# Fitting an antibody to a charged and aromatic surface

How do you grip a surface where charges sit right beside aromatic rings? Charged groups want water or an opposite charge, rings want cover, and exposed loop backbone wants hydrogen bonds. That is the problem posed by our site on UPF0102 protein HMPREF9709_00868, from Tissierellia.

Here is the target: MSNETKVTGRLGEEIASKFLKKHGYTILERNFTTNFAEADIIALYDDTIVIVEVKTRKNFEYTSASQSVNNIKQVKLKNLGLYYIDKWRLYDYNLRFDIIECYWQIKKINHIINAF

And here is the starting antibody Fv: VH: DVKLVESGGGLVKPGGSLKLSCAASGFTFEKYNMSWVRQTPEKRLEWVAIINSLRDRPYYSDSVKGRFTISRDNAKNTLYLQMSSLKSEDTAMYYCTRGGAIGSESSDFDYWGQGTSVTVSS VL: DIQMTQSPASLSASVGETVTITCRASGNLLGLLAWYQQKQGKSPQLLVYNANNLADGVPSRFSGSGSGTQYSLKINSLQPEDFGSYYCQHYRGRVDTFGGGTKLEIK

Predicted structure:
């Protein structure tokens, strides 16, 4: 993994966080880690706890599909979401999983709500 | 200094009602989950109710659901427990406890008040 | 509902000894477990949260460990102020359940 990829990854997460705040989300966690998974951002929108995976890309050459999160990671993130609900006793909240794609060269953000 | 002071306990007959209060100071009250935990005469600890800091959503143990109401007044830094249809099994020392602040490195139930005694007896 | 079995119910040990208190659950807790100390005539105090995180101000001679269905509180080099009752608590799912307690007597 290149140093450029790590730097753009952190920039992408910061951009995604600001984008979410601007659109009415409250950021609850950044880089939340358990022994079985890590979530890039956990946010609150209305009555929904939103687990957000952030993807940072230089430029899009293809229409990016949300399938870039494989089935194993999807299961891990769903379990992380239920763990977070238990930890903070958020039992009446909905749980939703989003993807934010940041295209830093063209300065474009694609927010895929309820991606899995 | 974090401080939690319970009041409102007393002796009540079965079927009666009481309202407990917990005055909180020393922290930003509205950022914390708050709860009531009781200790029976047999020294068993039992969770009663929790109200989270996100939209003040209440949750209850099955033993009190439908009979007790937890609420908070963030402007007055006060937690409440309205108890109705009291039973002898509700006899306990009732503790106000502070939960964690969501999204911080805070500890769950890190501070407890001194408790207020509730006795339900005919 | 996940049931908790705390053992032993009572324990006697000398100052300077190391003791271990155990909680076993009927289902996986994912580390969502805390330990509390209650001294005679006082309210409970948090010692450990999320299985192995020491609460602020708790001496380092206390430690929590475990995973899945079995968790332990270890007290190294017992001090006179450590006597009292100890409780575990899980918060997995909508039901918070405390263990039955362990009374620790020194000497």
């Amino acid at each position: 993994m290149s140093n450029e990829t790590k730097v753009t990854g952190r920039l992408g997460e910061e951009i995604a966080s600001k984008f979410l705040k601007k659109h009415g989300y409250t950021i609850l966690e950044r880089n939340f880690t358990t022994n079985f998974a890590e979530a890039d951002i956990i946010a609150l929108y209305d009555d929904t706890i939103v687990i957000v995976e952030v993807k940072t890309r230089k430029n899009f050459e293809y229409t990016s599909a949300s399938q870039s999160v494989n089935n194993i990671k999807q299961v891990k993130l769903k379990n992380l979401g239920l763990y977070y609900i238990d930890k903070w006793r958020l039992y009446d909240y909905n749980l939703r999983f989003d993807i934010i794609e940041c295209y830093w060269q063209i300065k474009k953000i694609n927010h895929i709500i309820n991606a899995f | 200094d974090v401080k939690l002071v319970e009041s409102g306990g007393g002796l009540v007959k079965p079927g009666g009602s009481l309202k407990l209060s917990c005055a909180a100071s020393g922290f930003t009250f509205e950022k914390y989950n708050m709860s009531w935990v009781r200790q029976t005469p047999e020294k068993r600890l039992e969770w009663v109710a929790i109200i989270n800091s996100l939209r003040d959503r209440p949750y209850y143990s099955d033993s009190v659901k439908g009979r007790f109401t937890i609420s908070r007044d963030n402007a007055k830094n006060t937690l409440y427990l309205q108890m109705s249809s009291l039973k002898s099994e509700d006899t306990a020392m009732y503790y106000c406890t502070r939960g964690g602040a969501i999204g911080s490195e805070s500890s769950d139930f890190d501070y407890w008040g001194q408790g207020t005694s509730v006795t339900v007896s005919s | 509902d996940i049931q908790m079995t705390q053992s032993p119910a009572s324990l006697s040990a000398s100052v300077g000894e190391t003791v271990t208190i155990t909680c076993r659950a009927s289902g996986n807790l994912l580390g969502l477990l805390a330990w509390y100390q209650q001294k005679q005539g006082k309210s409970p105090q948090l010692l450990v949260y999320n299985a192995n995180n020491l609460a602020d101000g708790v001496p380092s001679r206390f430690s929590g460990s475990g995973s899945g269905t079995q968790y332990s509180l270890k007290i190294n080099s017992l001090q006179p102020e450590d006597f009292g009752s100890y409780y575990c608590q899980h918060y997995r799912g909508r039901v918070d359940t405390f263990g039955g307690g362990t009374k620790l007597e020194i000497k």

Nothing here is measured at the bench; every structure and every effect is a computational prediction. H: and L: mark the antibody's heavy and light chains, each numbered sequentially, and residues without a prefix belong to the target.

At the outset, the antibody reaches a helix carrying Tyr83 and Trp88, the following loop from Arg89 to Tyr93, and the nearby Leu44, Asp46 and Asp47. We compare each candidate with the working design, the best one so far.

## L:Tyr91Glu

We begin in CDR-L3, where L:Tyr91 rests against Arg89, and put in glutamate. Predicted binding is stronger, so this becomes the working design.

The glutamate only grazes Asp86, Lys87, Arg89 and Tyr91, but contacts appear elsewhere, including a hydrogen bond from L:Asn50 to Tyr83. An acid may suit the neighboring positive charges, or losing the ring may let the loops settle.

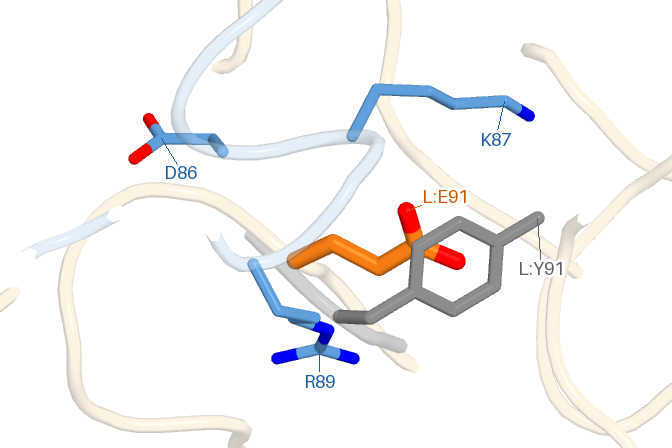
L:Tyr91Glu near Asp86, Lys87 and Arg89, with the old side chain gray, the new one orange and target residues blue. These views use one predicted model apiece and draw its polar contacts as dashes; a bond that most other predictions lack is treated as absent in the text.

## H:Asn52Leu and H:Asp108Gly

H:Asn52, in CDR-H2, hydrogen-bonds to the Arg89 backbone, while H:Asp108, in CDR-H3, now forms a salt bridge with that arginine. Replacing both is computed to be favorable, and we keep the pair.

The leucine lies against Arg89, the glycine makes no lasting contact, and H:Tyr59 picks up a hydrogen bond to the Arg89 backbone. Arginine's hydrocarbon stem plausibly welcomes a nonpolar neighbor, though we cannot divide the credit.

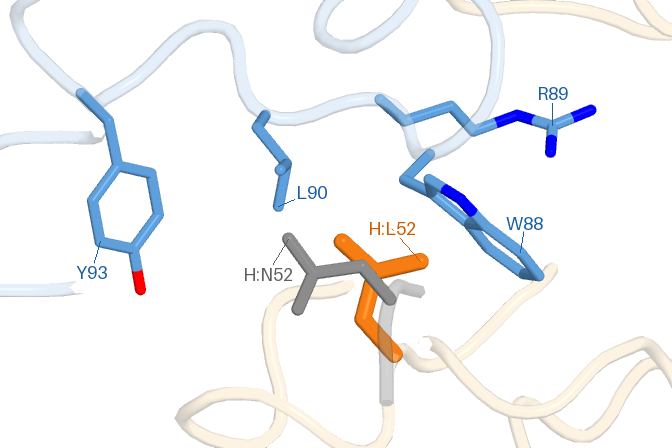
H:Asn52Leu with Trp88, Arg89, Leu90 and Tyr93.

## H:Leu54Gly, H:Arg55Lys, H:Arg57Tyr and H:Gly100Asn

In CDR-H2, H:Leu54 covers Leu44 and Tyr93, H:Arg55 engages Asp46, Asp47 and Tyr93, and H:Arg57 pairs with Asp92. H:Gly100, in CDR-H3, brushes Trp88. With all four replaced, predicted binding is much weaker, and the working design stays.

H:Gly54 and H:Lys55 lose steady contact, and H:Tyr57 touches Asp92 without a salt bridge. H:Asn100 bonds to the Lys87 backbone, apparently too little to offset the losses in CDR-H2.

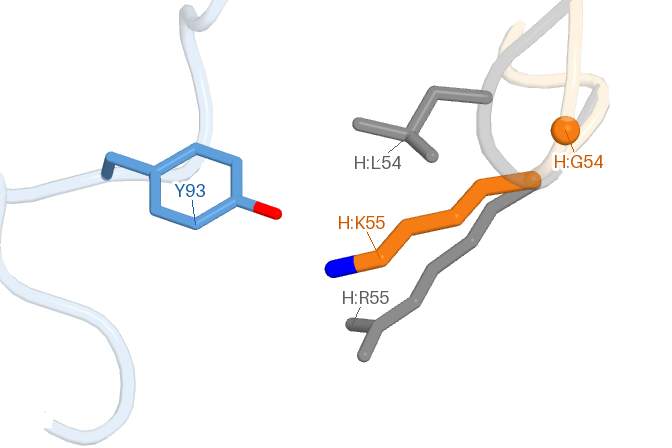
H:Arg55Lys and H:Leu54Gly near Tyr93, with the old binder laid onto the new pose.

## H:Ala101Lys

Now take H:Ala101, which sits in CDR-H3 just within reach of Trp88. Lysine here leaves predicted binding essentially unchanged, and we do not adopt it. Its contact with Trp88 is equally faint, suggesting room for a long side chain but little for it to do.

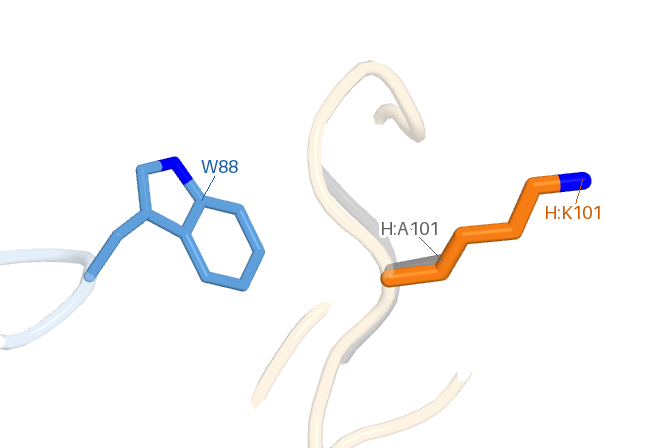
H:Ala101Lys beside Trp88.

## H:Asn33Asp, H:Asp56Gly, H:Ala101Lys and L:Arg94Lys

H:Asn33, in CDR-H1, and H:Ala101 both skim Trp88. H:Asp56, in CDR-H2, has no stable partner, and L:Arg94, in CDR-L3, leans on Tyr91. This candidate outperforms the working design in silico, so all four replacements go forward.

The contacts look the same afterward and do not explain the gain. H:Ala101Lys made no difference alone, which points to the other replacements or to the combination.

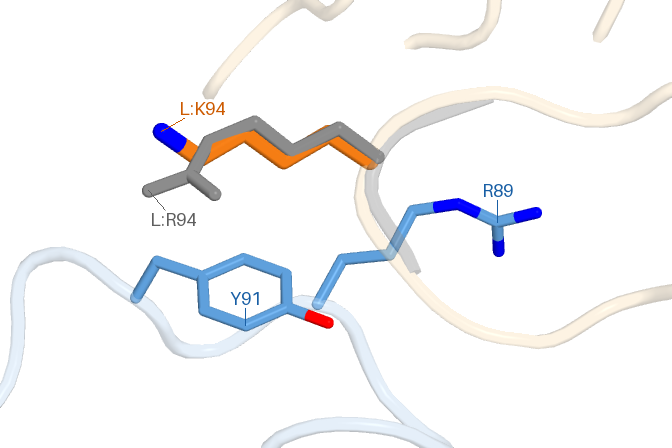
L:Arg94Lys with Arg89 and Tyr91.

## H:Leu54Ser and L:Lys94Arg

Here serine replaces the leucine covering Leu44 and Tyr93, and L:Lys94, against Tyr91, returns to arginine. The predicted effect is strongly negative; we keep neither.

The arginine still meets Tyr91, but the serine only brushes Leu90 and Tyr93, and H:Tyr59 loses its bond to the Arg89 backbone. A small polar group is probably poor cover for this hydrophobic patch.

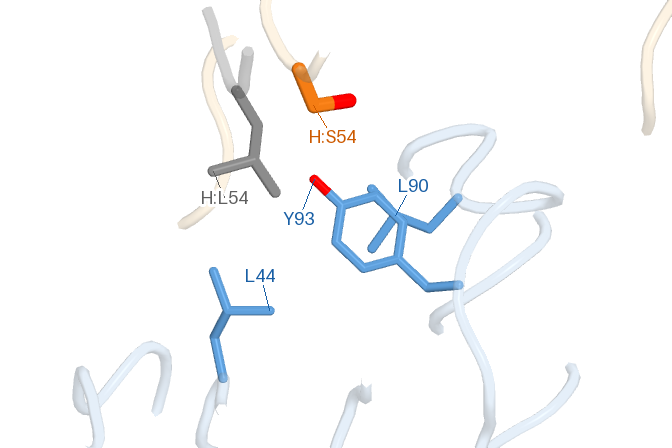
H:Leu54Ser with Leu44, Leu90 and Tyr93.

## L:Gly93Leu

L:Gly93, in CDR-L3, hydrogen-bonds to Arg89 through its own backbone. Giving it a leucine side chain is predicted to weaken binding sharply, and glycine stays.

The backbone bond moves to Tyr91, and H:Tyr59 stops packing against Arg89. New contacts do form, including a salt bridge between L:Glu91 and Arg89, so gaining contacts guarantees nothing. Glycine may allow a close fit or backbone shape that leucine disturbs.

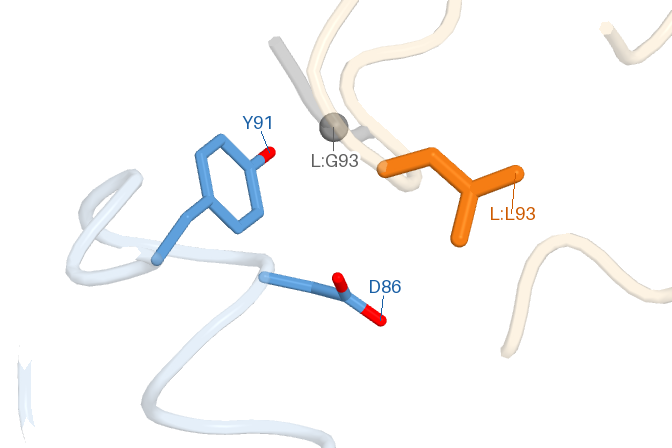
L:Gly93Leu near Asp86 and Tyr91.

## L:Lys94Arg

What happens when L:Lys94, lying on Tyr91, becomes arginine by itself? Predicted binding is about the same, and we retain lysine. Either long, positive side chain can lie along the ring. That makes H:Leu54Ser the likely cause of the loss when the two came together.

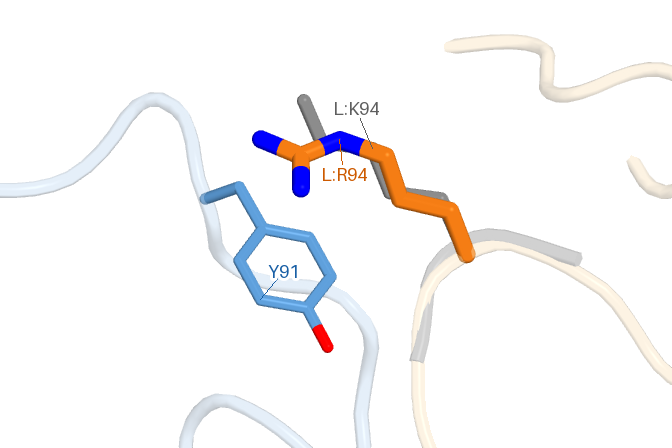
L:Lys94Arg against Tyr91.

## H:Leu52Met

Next, methionine takes the place of H:Leu52, which presses on Arg89. The candidate underperforms in silico and is set aside.

Methionine reaches both Trp88 and Arg89, so lost contact is not the explanation. Perhaps the branched, less flexible leucine fits this space better.

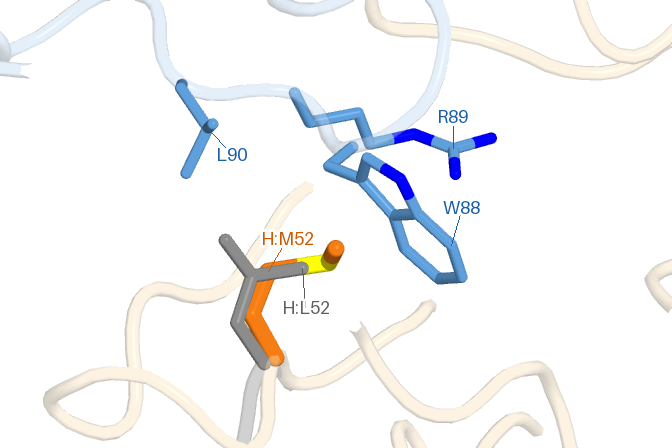
H:Leu52Met with Trp88, Arg89 and Leu90.

## H:Tyr59Phe and H:Gly103Asp

H:Tyr59, in CDR-H2, packs against Arg89 and Tyr91 and bonds to the Arg89 backbone. In CDR-H3, the backbone of H:Gly103 bonds to Glu29. The pair of replacements is computed to be highly unfavorable, and we drop it.

Phenylalanine preserves the packing but, lacking a hydroxyl, loses the hydrogen bond. Aspartate preserves the backbone bond but brings negative charge close to Glu29. Either could be costly.

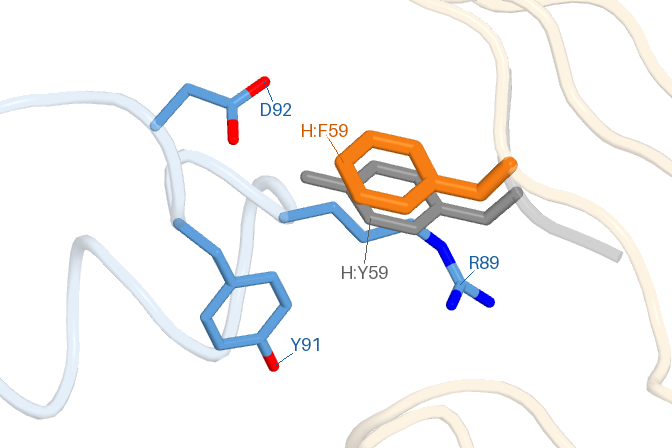
H:Tyr59Phe with Arg89, Tyr91 and Asp92.

## H:Arg57Lys

H:Arg57 lies against Asp92 and forms a salt bridge with it. With lysine, the predicted effect is neutral, and the working design keeps arginine. Both interactions survive, suggesting that either positive group can serve this aspartate.

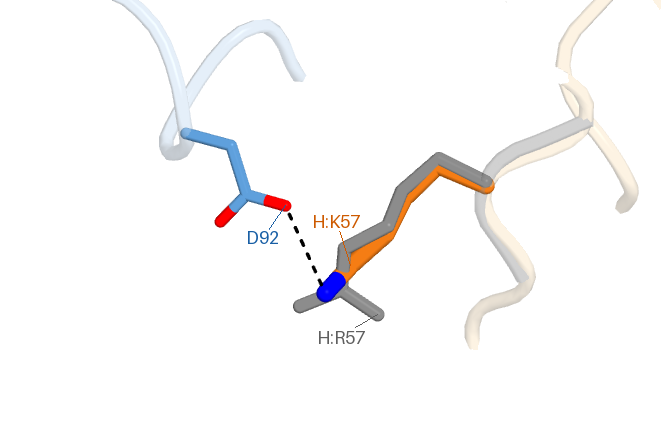
H:Arg57Lys beside Asp92.

## H:Asp33Asn, H:Arg55Gly, H:Arg57Lys and H:Ile102Val

H:Asp33 grazes Trp88, H:Arg55 holds Asp46, Asp47 and Tyr93, and H:Arg57 pairs with Asp92. H:Ile102, in CDR-H3, sits against Leu28 and Trp88. Predicted binding is far weaker for this candidate, so nothing carries over.

The asparagine and lysine behave like their predecessors, and valine keeps its packing while adding Tyr84. Glycine, however, gives up Asp46 and Asp47, and H:Leu54 slips off Leu44. Losing H:Arg55 is the likeliest cause, though it is not tested alone.

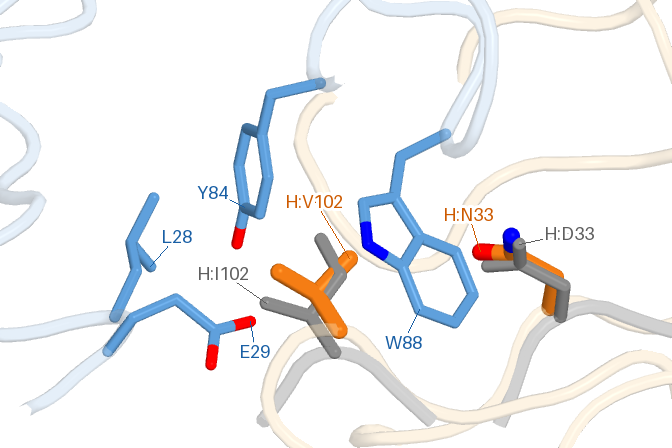
H:Ile102Val and H:Asp33Asn with Leu28, Glu29, Tyr84 and Trp88.

## H:Gly100Val, L:Leu30Tyr, L:Leu32Ile and L:Arg92Leu

These positions face the target helix. H:Gly100 skims Trp88; in CDR-L1, L:Leu30 touches Tyr83 and L:Leu32 touches Tyr83 and Lys87; and L:Arg92, in CDR-L3, forms a salt bridge with Asp86. The candidate underperforms badly in silico, and we discard it.

The prediction yields no reliable placement, so we cannot read new contacts. Removing the charge opposite Asp86 or crowding the helix are only possible explanations.

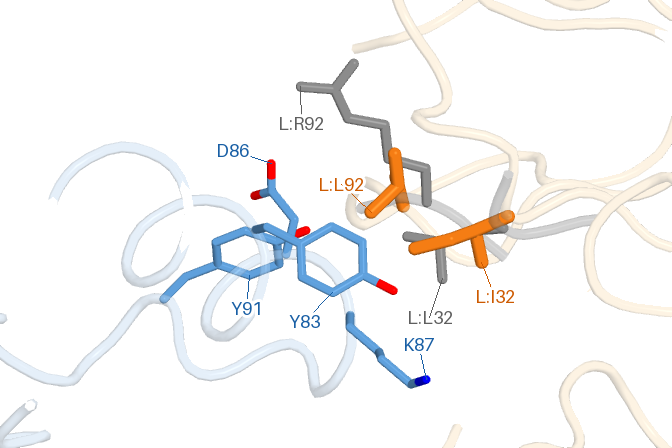
L:Leu32Ile and L:Arg92Leu with Tyr83, Asp86, Lys87 and Tyr91.

## H:Leu52Thr, H:Ile102Leu, L:Leu30Ile and L:Lys94Phe

H:Leu52 rests on Arg89, H:Ile102 on Leu28 and Trp88, L:Leu30 on Tyr83, and L:Lys94 on Tyr91. Together, these replacements are predicted to weaken binding greatly, and the working design stands.

Threonine makes only glancing contact with Trp88 and Arg89, whereas the other three keep their partners and H:Leu102 adds Tyr84. Thinner packing at H:52 is a reasonable suspect, but the others may contribute.

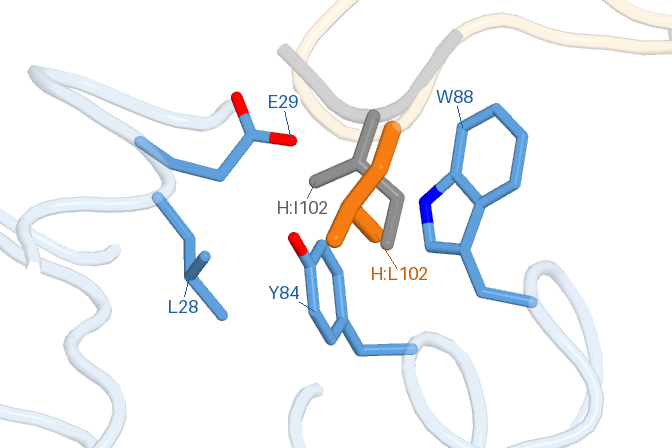
H:Ile102Leu with Leu28, Glu29, Tyr84 and Trp88.

## The resulting design

Our best design is the fifth candidate, carrying H:Asn33Asp, H:Asn52Leu, H:Asp56Gly, H:Ala101Lys, H:Asp108Gly, L:Tyr91Glu and L:Arg94Lys. Its predicted binding is much stronger than at the start, and its interface is modelled with confidence.

Here is its sequence: VH: DVKLVESGGGLVKPGGSLKLSCAASGFTFEKYDMSWVRQTPEKRLEWVAIILSLRGRPYYSDSVKGRFTISRDNAKNTLYLQMSSLKSEDTAMYYCTRGGKIGSESSGFDYWGQGTSVTVSS VL: DIQMTQSPASLSASVGETVTITCRASGNLLGLLAWYQQKQGKSPQLLVYNANNLADGVPSRFSGSGSGTQYSLKINSLQPEDFGSYYCQHERGKVDTFGGGTKLEIK

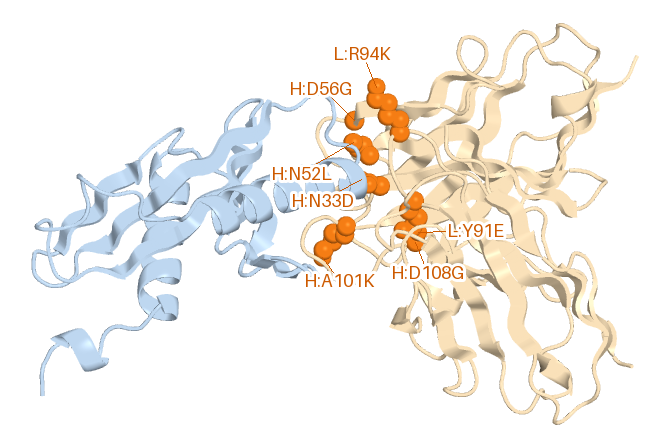
The whole final complex, with the target pale blue, the binder pale orange and side chains that differ from the start as orange spheres.

So what does this target want? The predictions favor surrounding Arg89, with nonpolar packing from H:Ile50 and H:Leu52, hydrogen bonds from H:Tyr59 and the backbone of L:Gly93, and a salt bridge from L:Asp96. Nearby, they prefer glutamate to tyrosine at L:91.

Around that center, the favored design covers hydrophobic patches with aliphatic side chains: H:Leu54 on Leu44 and Tyr93, H:Ile102 on Leu28 and Trp88, and L:Leu30 and L:Leu32 on Tyr83. It meets acids with positive charges: H:Arg55 for Asp47, L:Arg92 for Asp86, and arginine or lysine at H:57 for Asp92. Either of those also suits L:94.

The predictions argue against leucine at L:93, methionine at H:52 and small residues at H:54. More tentatively, since the evidence comes from combined replacements, they favor keeping both H:Arg55 and the hydroxyl of H:Tyr59, and avoiding an acid at H:103, next to Glu29.